Antibody binding to the toxin RelE

The target is RelE, an addiction module toxin from the Parcubacteria group. Its binding site is a mostly helical surface, edged by a strand, that mixes hydrophobic and charged residues.

Target sequence: MYRVVLSRRYKTALKRFSRHKNFDQQLLENIVDTLARGESLLPKHHDHQLTGESQEYRECHVKNNILLMYQKHEDILLLLLVDLGTHDDLFR

Starting antibody Fv: VH: QVQLVQSGAEVKKPGASVKVSCKASGYISLLSSINWVRQAPGQGLEWMGWIGLGDGETDYAQKVQGRVTMTADTSTSTAYMDLRSLRSDDTAVYYCARTGFYWPSGTMAVWGQGTTVTVSS VL: DIVMTQTPLSLSVTPGQPASISCKSSQSLVDDDGDTLLYWYLQKPGQPPQLLIYEVSNRASGVPDRFSGSGSGTDFTLKISRVEAEDVGIYYCMQTLEKRYTFGQGTKVEIK

Predicted starting complex, target first:
């Protein structure tokens, strides 16, 4: 099971999104738990590796255009949650 | 949303033990922790300890170290607090509260309804 | 253990007037990431505690904007801009910098 670590960017984004009544907190927790177990996400989450300058990162779809950006470090069993937000939030 | 439902009230004699349960209804992350907080009649809140649901890691308040054991059953999403060698000053309402991984350290946003434990001769 | 000290311990407020509660910690509550791990809870009569403010100044879901938190390091304040009847209860500050979490003594707020 991967050890989960939260980045500053992720924590800041999460605080902002958690105030919205439409934010699905349980779904995000389920996604992170699935990743931490080393299991594959359901196809609807479109989990994939990013390309180019961001090739060290993966992203998956949570809900409502909200994306989770993360890294897995398999050699040390570490799951780093890097950012949370829309495409514009993550890639501007 | 997650709700925490606790076991019913207990009446015990000094020297006995009590085991309070805290069951999560709905999905709860294995990265969550369950805290136990008690409140003696007319007194403030006192943190007793916590247990990590996924790894079973615990830490206890100094005042109850040696008398308390916290456990969890992940298959039933239930946490337990076992307090031994009860004294009259252990009379209190015992709450469980969830800390989720999605918050930085120690945010207790979801609380159980409380379990009254009365210790009297 | 980190000692949390609240003042006042009791407060009677005329409805619609502001209230202010102080909480002081025996050491800085700033962690290695720069977060300040200070929390506020309200316990209404006959209810379990409920989270009001996390990490000094962030209101929890559903908490009215008349509640605000401020402070830094070791000195923290909870303010209620206009006290309402539903705000009656006991307010607690809490630290989570150390795993052995500690609460302040509580501040009872009542309407006069």
């Amino acid at each position: 099971m991967y050890r989960v670590v939260l980045s500053r960017r992720y924590k800041t984004a999460l605080k902002r999104f958690s105030r919205h009544k439409n934010f699905d907190q349980q779904l995000l927790e389920n996604i992170v738990d699935t990743l931490a177990r080393g299991e594959s996400l359901l196809p609807k989450h479109h989990d994939h590796q990013l390309t180019g300058e961001s090739q060290e990162y993966r992203e998956c779809h949570v809900k409502n255009n909200i994306l989770l950006m993360y890294q897995k470090h398999e050699d040390i069993l570490l799951l780093l949650l890097v950012d949370l937000g829309t495409h514009d939030d993550l890639f501007r | 949303q997650v709700q925490l439902v606790q076991s019913g009230a207990e009446v015990k004699k000094p020297g006995a033990s009590v085991k309070v349960s805290c069951k999560a209804s709905g999905y709860i992350s294995l990265l969550s922790s369950i805290n136990w907080v008690r409140q003696a009649p007319g007194q403030g809140l006192e943190w007793m300890g916590w247990i990590g649901l996924g790894d079973g890691e615990t830490d206890y308040a100094q005042k109850v170290q040696g008398r308390v054991t916290m456990t969890a059953d992940t298959s039933t999403s239930t946490a337990y607090m076992d307090l031994r060698s009860l004294r009259s000053d252990d009379t209190a309402v015992y709450y469980c509260a969830r800390t989720g991984f999605y918050w930085p350290s120690g945010t207790m946003a979801v609380w159980g309804q409380g379990t009254t434990v009365t210790v009297s001769s | 253990d980190i000692v949390m000290t609240q003042t006042p311990l009791s407060l009677s407020v005329t409805p619609g007037q502001p209230a202010s509660i102080s909480c002081k910690s025996s050491q800085s509550l700033v962690d290695d990431d720069g977060d300040t791990l200070l929390y506020w809870y309200l316990q209404k009569p006959g209810q379990p505690p409920q989270l009001l403010i996390y990490e000094v100044s962030n209101r929890a879901s559903g908490v009215p904007d008349r509640f605000s938190g401020s402070g830094s390091g070791t000195d923290f304040t909870l303010k209620i801009s206009r006290v309402e009847a539903e705000d009656v209860g006991i307010y607690y500050c809490m630290q989570t910098l150390e795993k052995r979490y500690t609460f302040g003594q509580g501040t009872k707020v009542e309407i006069k």

All structures and binding effects here are computed predictions, not laboratory measurements. H: and L: mark the antibody's heavy and light chains, each numbered sequentially, and target residues have no prefix. Each mutant is made from the template, the best design so far, and compared with it.

Initially, the first and third heavy-chain loops face acidic E29 and D33 and hydrophobic V4 and L14, while light-chain carboxylates pair with K11 and K15.

Is H:L31I + H:R98Q + L:D33R + L:Y54F a gain, a loss, or neutral for binding?

Prediction: Loss, so the template stays. The mutant cannot be placed reliably, but glutamine removes the charge that H:R98 pairs with E29, and arginine reverses the charge that L:D33 pairs with K11. Giving up both salt bridges plausibly hurts.

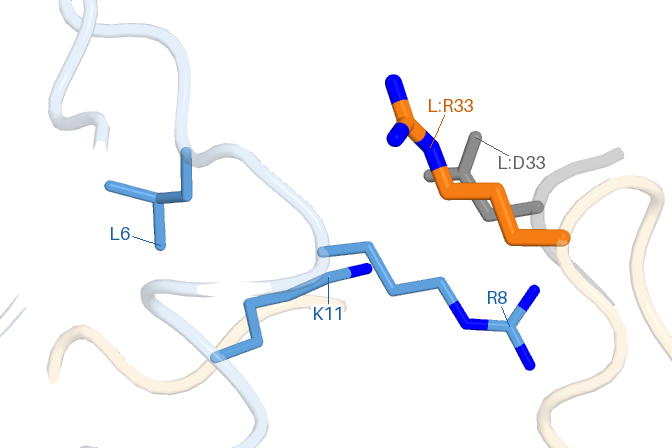
L:D33R near L6, R8 and K11, with the old side chain gray, the new one orange and target residues blue. Dashes in these pictures mark polar contacts in a single prediction; the text goes by what most predictions agree on, which may be fewer bonds.

Is H:L53F + H:G100S + H:G106L + L:V56A affinity-enhancing, affinity-reducing, or neutral?

Prediction: Neutral, and nothing is carried forward. None of the four original residues steadily touches RelE. The new serine hydrogen-bonds to E29 and its loop neighbors add contacts with L6, Y10 and L14, so the contacts leave the flat result unexplained.

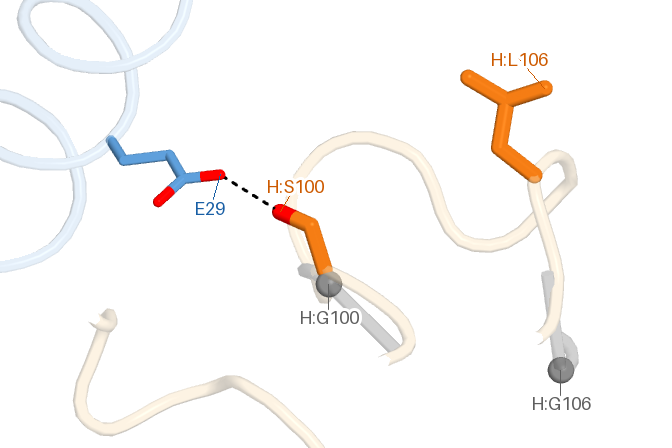
H:G100S + H:G106L, shown with E29.

What is the call on H:L30N + H:L31V + L:E55N: keep, cut, or indifferent?

Prediction: Cut; binding worsens. In the template, H:L30 grazes M1 and D33, H:L31 rests against V4, and L:E55 pairs with K15. The new geometry is uncertain, but uncharged asparagine cannot keep that salt bridge, and valine may fall short of V4.

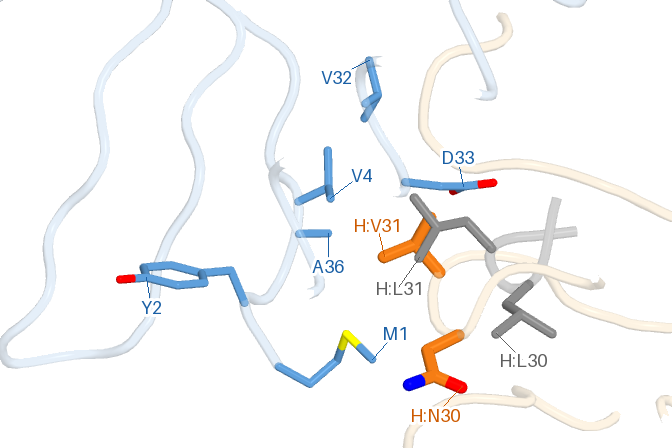
H:L30N + H:L31V near M1, V4 and D33.

Does H:L31W + H:F101Y + H:P104N + L:Y54W cost any binding?

Prediction: No cost; binding holds and the template stays. The replaced residues lie against V4 (H:L31), E29 (H:F101) and K15 (H:P104 and L:Y54). Without a dependable model of the mutant complex, this tolerance is unexplained.

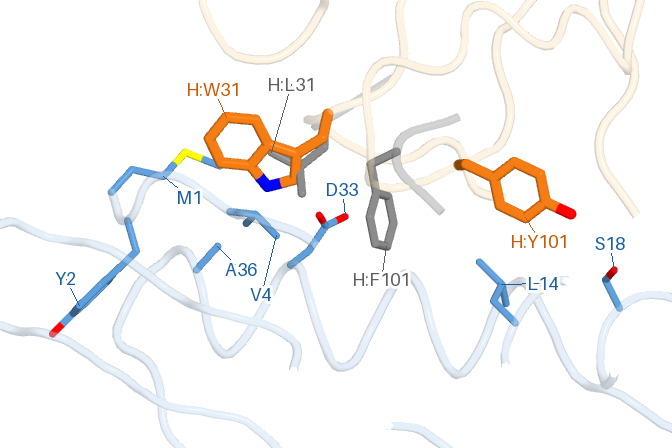
H:L31W + H:F101Y laid onto the template's pose, with V4, L14, S18 and D33.

How does H:L31K + L:D33Y + L:E55D affect binding?

Prediction: Negatively. The mutant is dropped, and its contacts are uncertain. Possible causes are a new charge beside hydrophobic V4, a tyrosine unable to keep the salt bridge to K11, and a shorter acid reaching for K15.

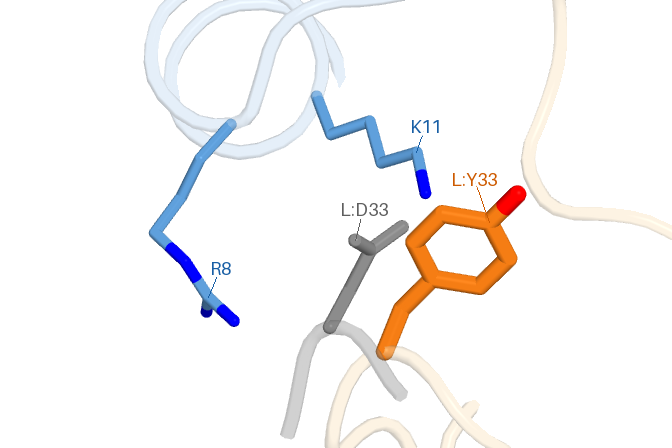
L:D33Y beside R8 and K11.

Does H:L30M + H:F101L + L:G34P count as a binding gain, a loss, or neutral?

Prediction: Neutral, leaving the template in place. H:L101 loses the phenylalanine's contact with E29, while L:P34 gains a backbone hydrogen bond with R8 and H:W103 reaches L14. These may offset one another. H:M30, like the leucine, only brushes D33.

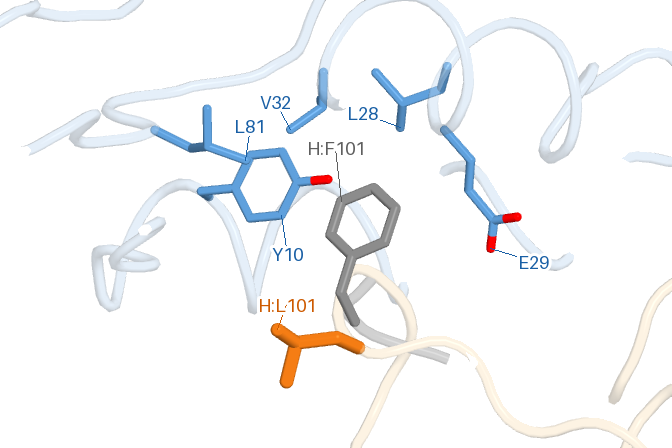
H:F101L among Y10, L28, E29 and V32.

Does H:L30Y + H:L31N + L:D33Q + L:D35E enhance affinity, reduce it, or neither?

Prediction: Neither, so it is not adopted. The changes affect the leucine against V4 and both aspartates paired with K11. Glutamate might preserve one pairing, but the mutant's placement is too uncertain to tell.

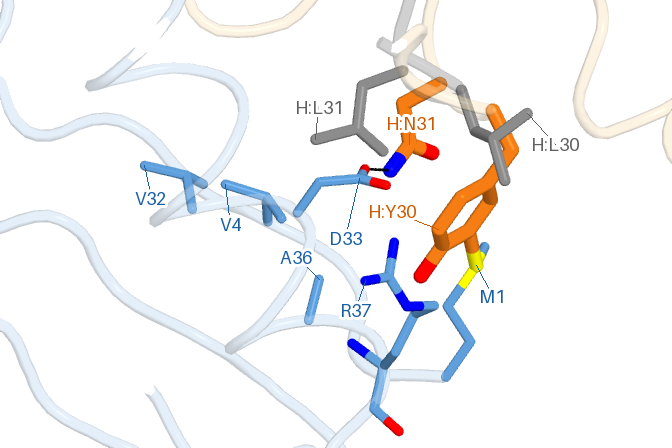
H:L30Y + H:L31N near M1, V4, D33 and R37.

Keep, cut, or indifferent: which fits H:Y102L + H:W103V + H:S105H + H:G106L?

Prediction: Keep; binding improves greatly, and this becomes the template. Previously, H:Y102 lies against L14 and E29, and H:W103 against S18. Now H:L102 nestles among L28, E29 and V32 with a backbone hydrogen bond to Y10, and H:V103 meets L14 and Q25. Where serine has no steady contact, H:H105 touches L14 and K15 and hydrogen-bonds to S18. H:F101 and H:P104 also reach L6, while H:L106 has no steady partner.

Replacing bulky rings with smaller aliphatic side chains seems to let the loop settle against the hydrophobic parts of the helices, although no single change can take the credit.

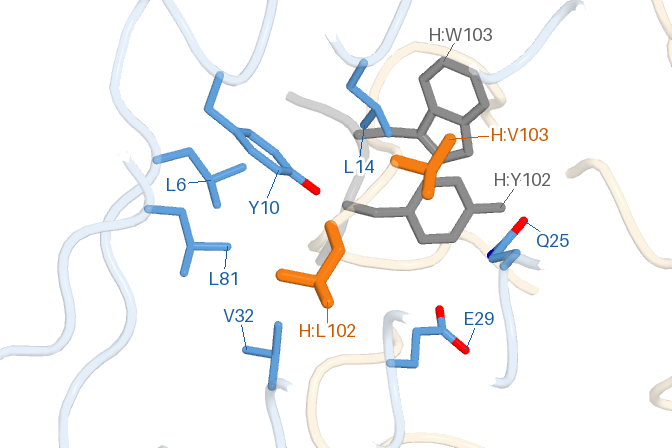
H:Y102L + H:W103V among Y10, L14, Q25, E29 and V32.

Is there a binding cost to H:L31H + H:T99Y + L:V56A?

Prediction: No, it gains binding, and all three changes enter the template. H:H31 retains the leucine's contact with V4 and adds a hydrogen bond to D33, so its polar ring may suit this boundary between hydrophobic and acidic surface. H:L102 also takes over a V4 contact from H:F101. The other two changes make no steady contact but could act indirectly.

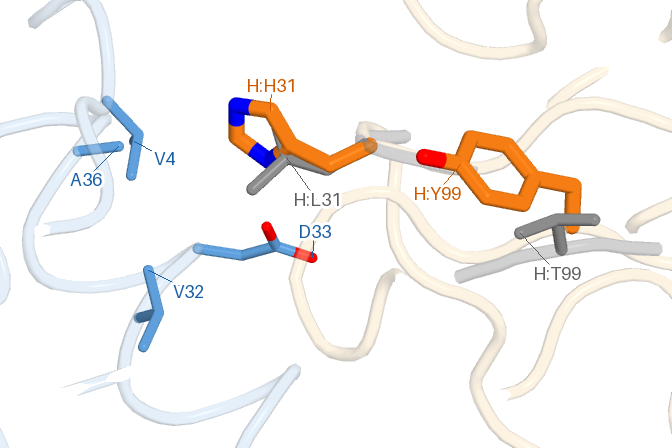
H:L31H + H:T99Y, shown with V4, V32, D33 and A36.

What is the effect of H:H31L + H:L102I + H:V103Q + H:M108F on binding?

Prediction: Strongly negative, so the template stands. No trustworthy structure emerges. Leucine cannot make histidine's hydrogen bond to D33, isoleucine branches differently beside V4 and V32, and glutamine brings polarity to the contact with L14 and F23. Any of these could contribute. H:M108 has no steady contact to lose.

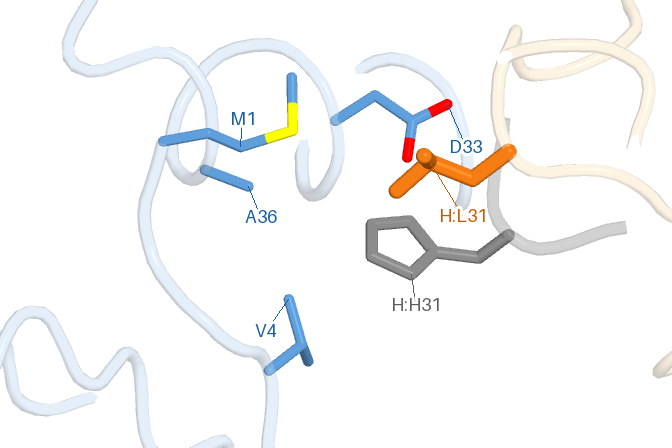
H:H31L laid onto the template's pose, with M1, V4, D33 and A36.

For binding, is H:E57I + H:G100S + H:T107N + H:M108F a gain, a loss, or neutral?

Prediction: Gain, and all four changes are carried forward. H:S100 hydrogen-bonds to E29, which glycine only skims. The other three have no steady contacts, and H:V103 loses touch with F23. The same serine bond appears in an earlier neutral mutant, so the benefit may depend on the remodeled loop or the accompanying changes.

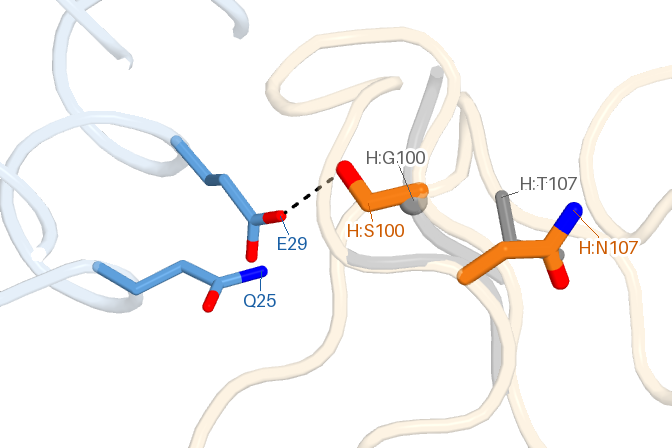
H:G100S + H:T107N, shown with Q25 and E29.

Should H:S29F + H:S100K + H:L102V + L:D33W be classed as affinity-enhancing, affinity-reducing, or neutral?

Prediction: Sharply affinity-reducing, and it is discarded. The serines' hydrogen bonds to D33 and E29 disappear, valine no longer reaches V4, and tryptophan trades salt bridges with R8 and K11 for contacts with S7 and R8. H:Y27 also loses several contacts. The added bulk apparently cannot replace these matched polar interactions.

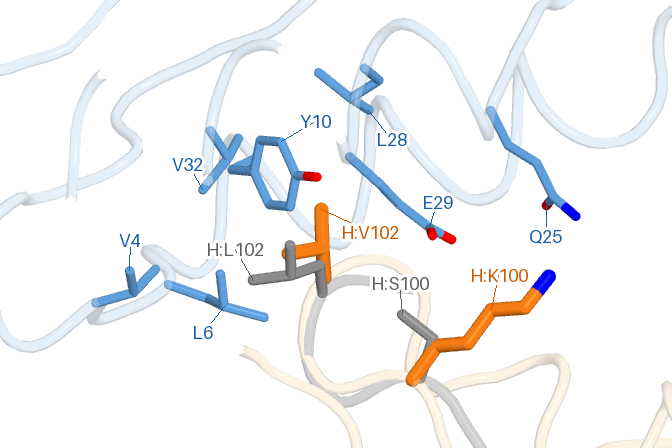
H:S100K + H:L102V among V4, Q25, E29 and V32.

What is the verdict on H:L53F + H:I57K + H:L102V + H:V103L: keep, cut, or indifferent?

Prediction: Cut; binding worsens. The first two positions remain off the interface. H:V102 holds Y10 and V32 but gives up V4 and E29, while H:L103 exchanges L14 for E29. H:H105 loses K15 and S18, suggesting a poorer loop fit that new contacts from H:L30 do not repay.

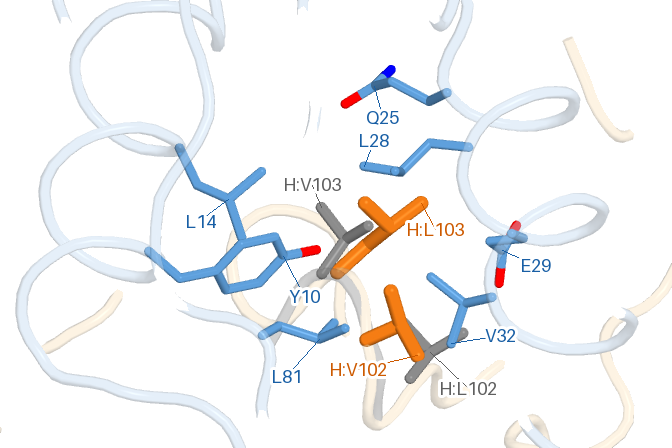
H:L102V + H:V103L among Y10, L14, Q25, E29 and V32.

Does H:Y27R + H:S29D + H:F101L + H:L106H cost anything in binding?

Prediction: Yes, much binding is lost, and the template is retained. Arginine exchanges tyrosine's broad contact with Q26, E29, N30 and D33 for a salt bridge to D33, while approaching positive R37. Aspartate replaces a hydrogen bond donor with negative charge beside E29 and D33. Repulsion probably contributes, as the other two positions make only glancing contact before and after.

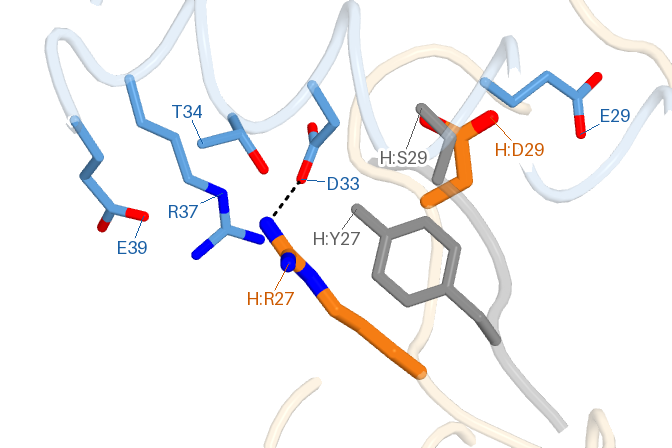
H:Y27R + H:S29D near E29, D33 and R37, with the template laid onto the mutant's pose.

Briefly, what effect does H:T58A + H:L102Y + H:V103A have on binding?

Prediction: Very negative, so it is set aside. Tyrosine gains a hydrogen bond to D33 but forfeits the backbone bond with Y10, and alanine scarcely reaches valine's partners, L14 and Q25. H:H31 also loses V4, while H:T58A stays out of contact. One loop side chain may be too large and its neighbor too small.

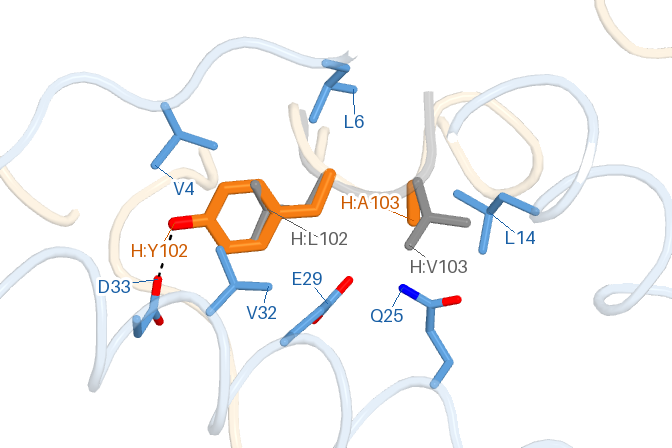
H:L102Y + H:V103A among V4, L14, Q25, V32 and D33.

Which binding label fits H:Y27K + H:H105W + L:S61D: gain, loss, or neutral?

Prediction: A large loss, and the template stays. Lysine keeps the backbone bond with Q26 but loses tyrosine's contacts with E29, N30 and D33. Tryptophan lies against K11, L14 and K15 without histidine's bond to S18. Both losses plausibly matter, while L:D61, like the serine, only grazes R19.

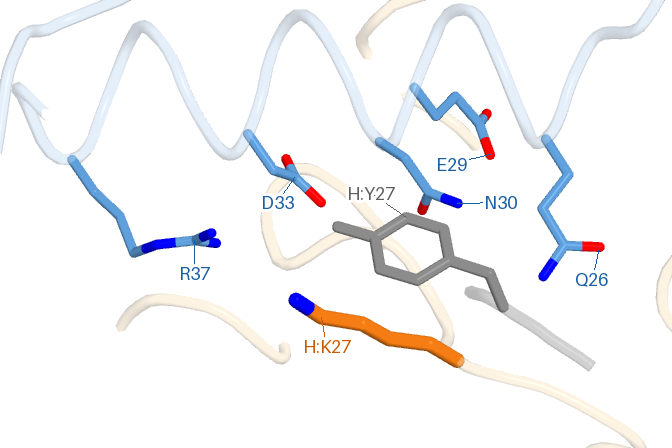
H:Y27K near Q26, E29, N30 and D33.

The best design overall combines H:L31H + H:E57I + H:T99Y + H:G100S + H:Y102L + H:W103V + H:S105H + H:G106L + H:T107N + H:M108F + L:V56A. It is predicted to bind far better than the starting antibody, with a confidently modeled interface.

Final sequence: VH: QVQLVQSGAEVKKPGASVKVSCKASGYISLHSSINWVRQAPGQGLEWMGWIGLGDGITDYAQKVQGRVTMTADTSTSTAYMDLRSLRSDDTAVYYCARYSFLVPHLNFAVWGQGTTVTVSS VL: DIVMTQTPLSLSVTPGQPASISCKSSQSLVDDDGDTLLYWYLQKPGQPPQLLIYEASNRASGVPDRFSGSGSGTDFTLKISRVEAEDVGIYYCMQTLEKRYTFGQGTKVEIK

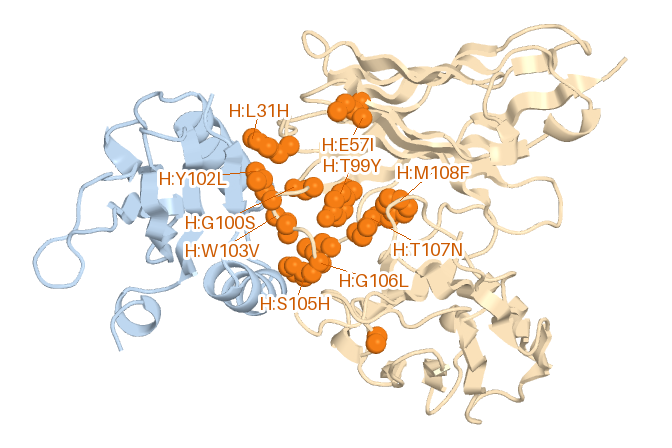
The final complex, with RelE pale blue, the antibody pale orange and side chains that differ from the start as orange spheres.

Against RelE, the predictions favor a third heavy-chain loop with medium-sized aliphatic side chains: H:L102 against V4 and V32, and H:V103 against L14. Beside them, H:P104 covers L6, and H:H105 combines packing with a hydrogen bond to S18. Around the target's acidic patch they favor hydrogen bond donors, with H:Y27, H:S29 and H:H31 serving D33, and H:S100 joining positive H:R98 at E29. Opposite R8, K11 and K15, they favor the acids L:D33, L:D35 and L:E55.

Because the changes come in groups, the cautions are inferences. The predictions disfavor negative charge beside E29 and D33, long basic side chains in place of H:Y27, resizing or reshaping H:L102 and H:V103, and, in most mutants, removing the charges that form salt bridges.